Side-chain preferences of a minibinder against YofA

The starting design is an 86-residue minibinder that lays its β-strands against YofA, an HTH-type transcriptional regulator from Bacillales, with its first helix and several loops making further contacts. The structures here are computed models, and every verdict on binding is a prediction drawn from the modeled interface, not a measurement.

Target sequence: MDEKDWLILKTIYEEKNITKAAEKLFISQPALTYRLNHLEEEVGVKILWRNKKGIKFTSEGEYLVKYADEMLYKLQKTKDHLLNMNENLEGIIRIGVSSNFARYLLPDILKNFLEQYHNVQFSVFTGWSHKILKHLEQDNIHIGIVRGDNPWHHNSILLNTETICVISSKPIDLMQLPSLPRITFNTDPKLQQIIDNWWHQQFSQPPTITMEIDNIETCKKLVAKGLGYAIVPSLGLSTIPDLEKIELNDNKGQLLQRNTWLLYKETEVEFPIVKEFINSLINYSQIHSNK

Starting binder sequence: MAELIRQLRRTLREAGVTEIEVSPDGRSIRFATPSGRALVYILHDEDPGLDALLVLIRRDDGSREVYFVAADSDDDLLEAAAAIRR

The binder's second strand runs along a target strand, where binder Tyr41 hydrogen-bonds to the backbone of Phe122 and Ser123 and binder Leu43 rests against Thr126. From the third and fourth strands, Leu54, Leu56, Val66 and Phe68 cover the target's helical surface between Ala102 and Leu114. In the loops, binder Asp45 hydrogen-bonds to target Ser99, while Glu46 and Asp72 form salt bridges with target Lys131 and Lys221. The first helix reaches target Phe26 through Ile5.

Round one mutates binder Phe68 to Tyr, on the fourth strand, and the prediction is essentially unchanged. Either ring lies against target Ala102 and Arg103, and the added hydroxyl finds no hydrogen-bond partner on the target. Binder Leu43 picks up a contact with target Val124, but the starting design remains the running best.

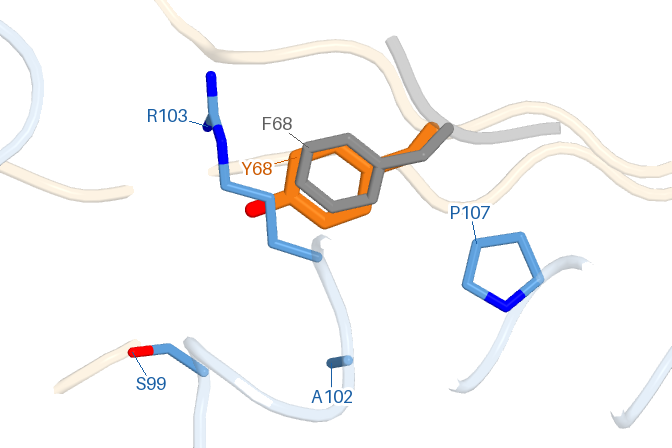
Binder Phe68 to Tyr, with the old side chain in gray, the new one in orange, and target Ser99, Ala102, Arg103 and Pro107 in blue. Each close-up shows one of several predicted models, with close polar atoms joined by dashes; some don't hold up in repeat predictions, and the text doesn't count them.

In round two, binder Glu46 to Asp brings neither a predicted gain nor a loss. The loop glutamate lies along target Lys131 and pairs with its charge. Aspartate, one methylene shorter, keeps the salt bridge and leans against target Trp128 instead. Either acid seems able to serve here, and Glu46 stays.

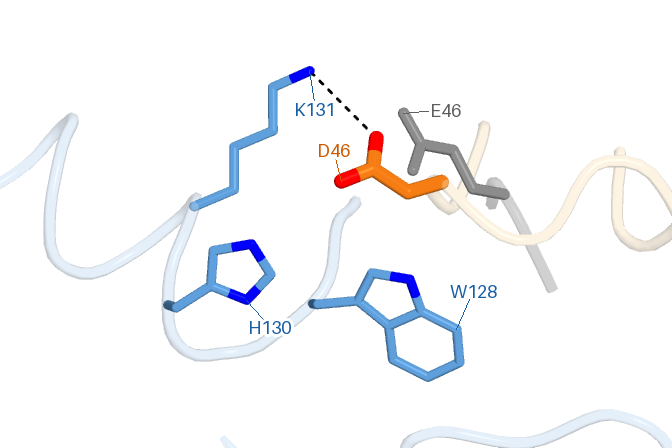
Binder Glu46 to Asp, with target Trp128, His130 and Lys131.

Round three changes binder His44 to Glu, and the calculation strongly favors it. In the loop after the second strand, histidine only grazes target Thr126. Glutamate forms a salt bridge with target Lys24, and its backbone hydrogen-bonds to Thr126. The binder also settles into a new position, bringing its Ile5 against target Glu23 and Lys24 and its Leu8 against Phe26, while giving up some packing at target Ser123 and Leu110. The new charge pair plausibly helps seat the loop and first helix together. This variant becomes the running best.

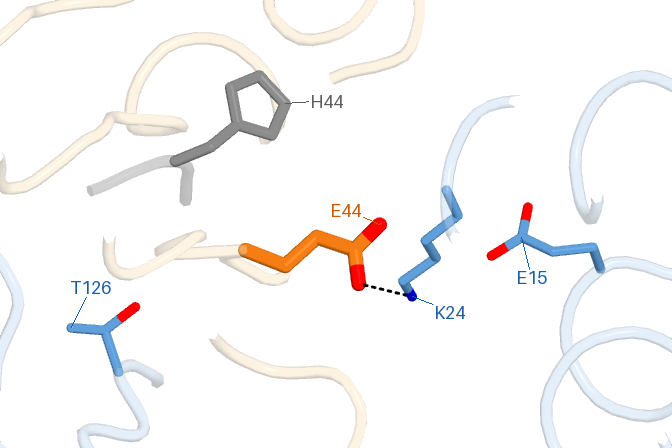
Binder His44 to Glu, with target Glu15, Lys24 and Thr126.

Binder Leu8 to Lys, in round four, gives a predicted loss. Leucine on the first helix offers a nonpolar surface to the ring of target Phe26, whereas lysine holds no lasting contact with the target. The binder moves, and its Ile5 and Arg9 lose their packing against target Glu23. A charged, flexible side chain is probably a poor partner for this aromatic patch, and Leu8 is retained.

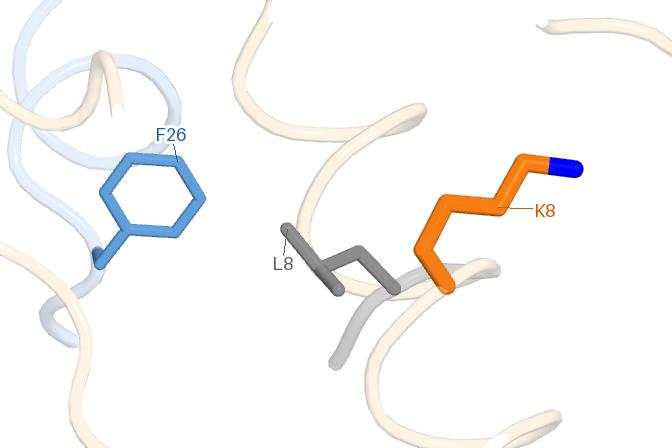
Binder Leu8 to Lys, with target Phe26.

Round five takes binder Tyr41 to Trp, which the calculation disfavors. The local contacts do not explain this, since both residues hydrogen-bond to the backbone of target Phe122 and lie against Phe122 and Val124. However, the binder is displaced: its Pro48 reaches target Asn186, while its Ile5 leaves Glu23, Lys24 and Phe26. The larger indole may be accommodated at the expense of the helix contacts. The mutation is dropped.

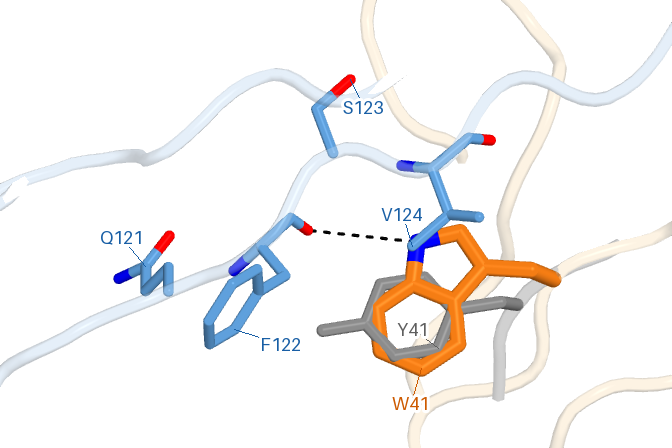
Binder Tyr41 to Trp, beside target Gln121, Phe122, Ser123 and Val124.

With binder Arg9 to Glu, round six produces a large predicted loss. Arginine extends from the first helix across target Glu23 and Phe26, but glutamate makes no stable contact. The binder reorients, and although its Ala2 now meets Phe26, the salt bridge from its Arg6 to Glu23 disappears, as does the packing of Ile5 against Glu23 and Lys24. Repulsion between the new carboxylate and target Glu23 is a likely contributor. Arg9 stays.

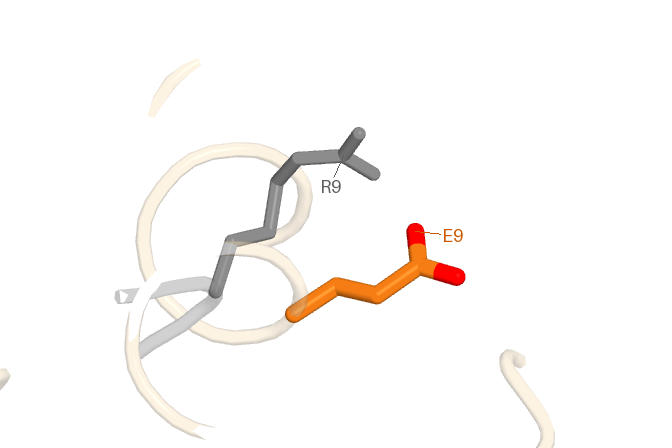
Binder Arg9 to Glu, with the old binder superimposed on the new pose.

Round seven tries binder Phe68 to Tyr on the design carrying Glu44, and the result is a predicted gain. The ring still sits against target Ala102 and Arg103, and the new contact lies elsewhere, between binder Glu46 and target Gly127, so the contacts offer no clear explanation. Because the same mutation was neutral in round one, its value appears to depend on Glu44, perhaps through the altered seating of the binder. Tyr68 joins Glu44 in the running best.

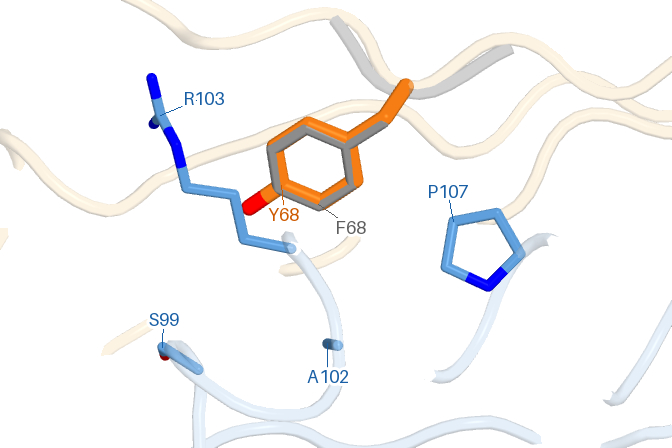
Binder Phe68 to Tyr, with target Ser99, Ala102, Arg103 and Pro107.

In round eight, binder Pro24 to Ile leaves the prediction about level. This loop position exchanges a contact with target Glu3 for contacts with Leu75 and Lys79, and binder Glu46 forms a salt bridge with target Lys131. Isoleucine suits the nonpolar parts of that helical surface, but the exchange apparently yields no net benefit, and proline is kept.

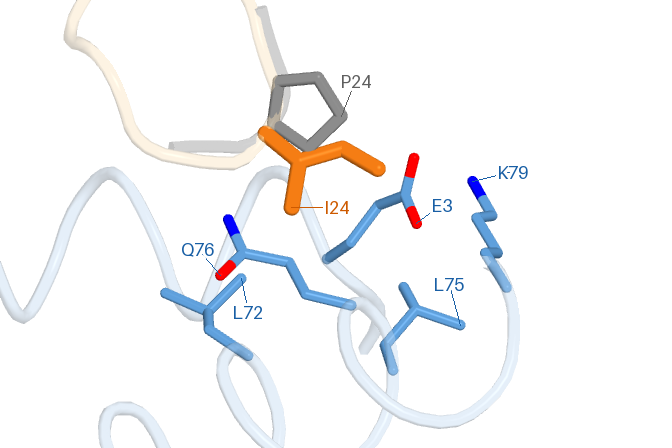
Binder Pro24 to Ile, with target Glu3, Leu72, Leu75, Gln76 and Lys79.

Round nine, binder Glu44 to Trp, is heavily disfavored by the calculation. Glutamate supplies the salt bridge to target Lys24 and the backbone hydrogen bond to Thr126, despite sitting near the like charge of target Glu15. Tryptophan loses both and merely brushes those partners, and binder Arg6 and Ile20 lose packing against target Glu23 and Phe26. Together with the original histidine, this suggests that an aromatic ring cannot stand in for the acid here. Glu44 remains.

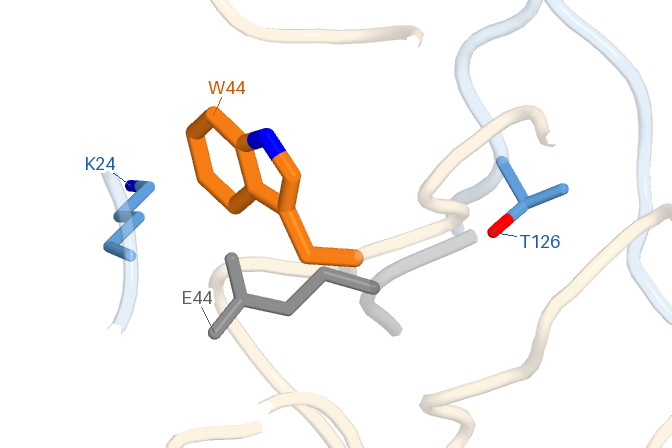
Binder Glu44 to Trp, with target Lys24 and Thr126.

Round ten mutates binder Tyr41 to Asn, for a predicted gain. Where tyrosine hydrogen-bonds to the backbone of target Phe122, asparagine bonds to the backbones of both Phe122 and Val124, and it fits against Ser123 and Val124. Binder Leu54 now reaches target Val124, Val66 reaches Leu110, and Arg58 hydrogen-bonds to Asn119, although binder Pro24 and Ile42 lose touch with target Glu3 and Phe26. An amide can both donate and accept hydrogen bonds, which suits an exposed strand edge. Its small size may also let the neighboring strands approach, consistent with asparagine ranking above tyrosine and tryptophan below it. Asn41 is carried into the running best.

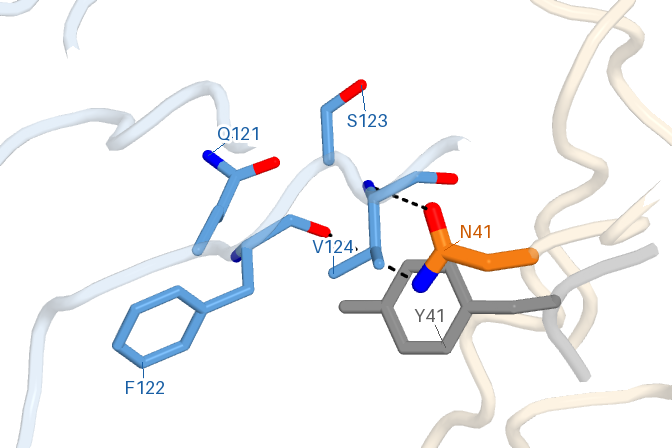
Binder Tyr41 to Asn, beside target Gln121, Phe122, Ser123 and Val124.

Binder Leu43 to Pro follows in round eleven and is disfavored by the calculation. Leucine on the second strand covers target Val124 and Thr126, while proline only skims Thr126. Binder Glu44 loses its salt bridge to target Lys24 and hydrogen-bonds to His135 instead, and binder Arg9 loses its bond to the backbone of target Glu23. Proline probably costs both nonpolar packing and the strand geometry that positions the next residue. Leu43 is kept.

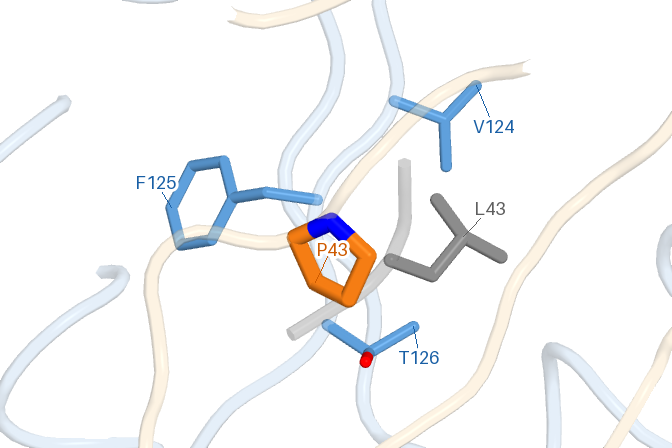
Binder Leu43 to Pro, with target Val124, Phe125 and Thr126.

Round twelve changes binder Leu50 to Arg, with no appreciable predicted effect. The loop leucine lies against target Asn215 and Glu217. Arginine contacts target Ser99 instead, forming no salt bridge with Glu217 despite their opposite charges. Some other contacts lapse, including the backbone hydrogen bond from binder Glu44 to target Thr126, without evident cost. The running best is unchanged.

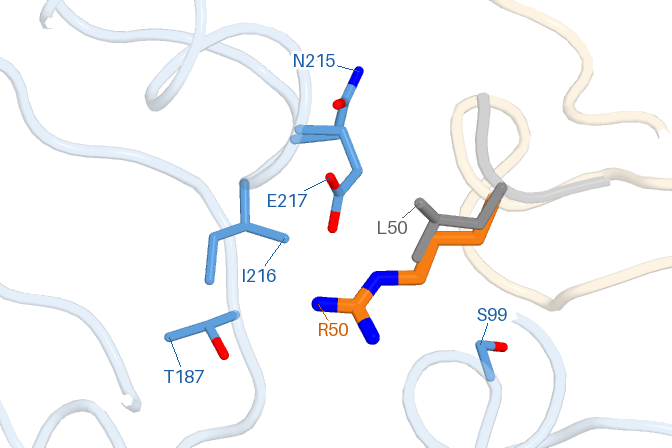
Binder Leu50 to Arg, with target Ser99, Thr187, Asn215, Ile216 and Glu217.

For binder Arg64 to Gln, in round thirteen, the calculation shows no real preference. Glutamine on the fourth strand preserves the backbone hydrogen bond to target Lys111 and the packing against Leu114. It loses arginine's bond to the backbone of target His118, though binder Arg58 now touches that histidine. The positive charge seems dispensable, but the mutation is not carried forward.

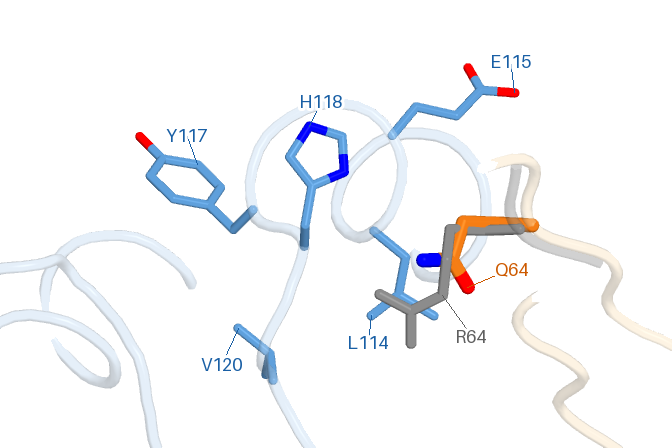
Binder Arg64 to Gln, with target Leu114, Glu115, Tyr117, His118 and Val120.

In round fourteen, binder Asp47 to Ala comes out about even in the calculation. Aspartate hydrogen-bonds to the backbone of target Asn215, whereas alanine makes only glancing contact with Asn186, Asp214 and Asn215. The adjacent binder Pro48 may compensate, since it now lies against Asp214 and bonds to Asn215 through its backbone. Asp47 stays.

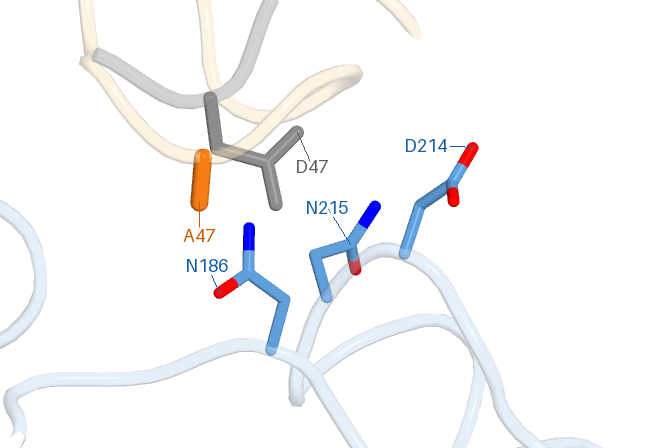
Binder Asp47 to Ala, with target Asn186, Asp214 and Asn215.

Round fifteen takes binder Asp45 to Ser, and the prediction holds steady. Serine keeps the hydrogen bond to target Ser99, suggesting that this loop contact does not require a charge. Nearby, binder Asp47 gives up packing against target Asn215 and bonds to Trp128, while the backbone of binder Pro48 bonds to Asn215. The running best keeps Asp45.

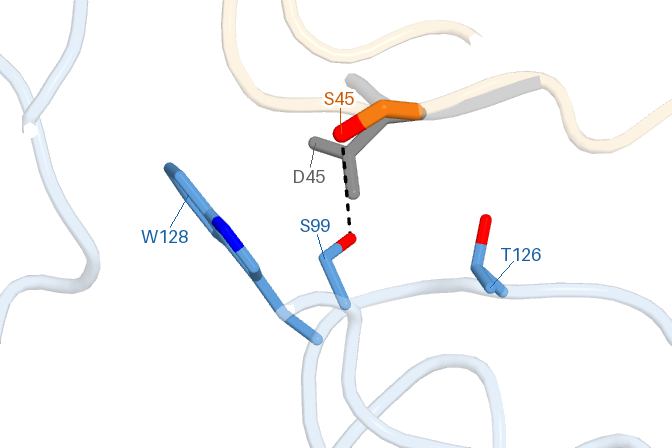
Binder Asp45 to Ser, with target Ser99, Thr126 and Trp128.

The best design overall combines His44 to Glu, Phe68 to Tyr and Tyr41 to Asn. It shows a large predicted gain over the start, and its interface is modeled with confidence.

Final binder sequence: MAELIRQLRRTLREAGVTEIEVSPDGRSIRFATPSGRALVNILEDEDPGLDALLVLIRRDDGSREVYYVAADSDDDLLEAAAAIRR

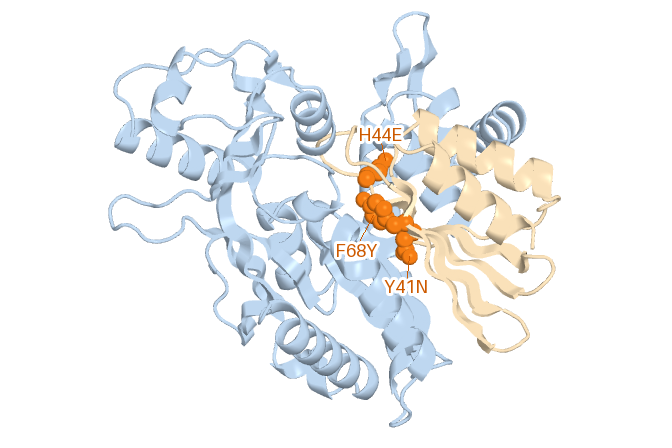
The whole final complex, with the target in pale blue, the binder in pale orange, and the side chains that differ from the start as orange spheres.

Against this target, the predictions favor a binder that engages both the strand from Phe122 to Thr126 and the patch formed by Glu23, Lys24 and Phe26. On the binder, that means a small amide at position 41 to bond with the target backbone, leucine at 43 to cover Val124 and Thr126, and glutamate at 44 to pair with Lys24. The first helix does best with a nonpolar Leu8 against target Phe26 and with Arg9 beside Glu23. Position 68 presents an aromatic ring to target Ala102 and Arg103, with tyrosine preferred once Glu44 is present.

Binder positions 24, 45, 46, 47, 50 and 64 each tolerate the one alternative tried, so they appear to offer more freedom. The predictions argue against tryptophan at 41 or 44, proline in the strand at 43, lysine facing target Phe26 at 8, and an acid next to target Glu23 at 9.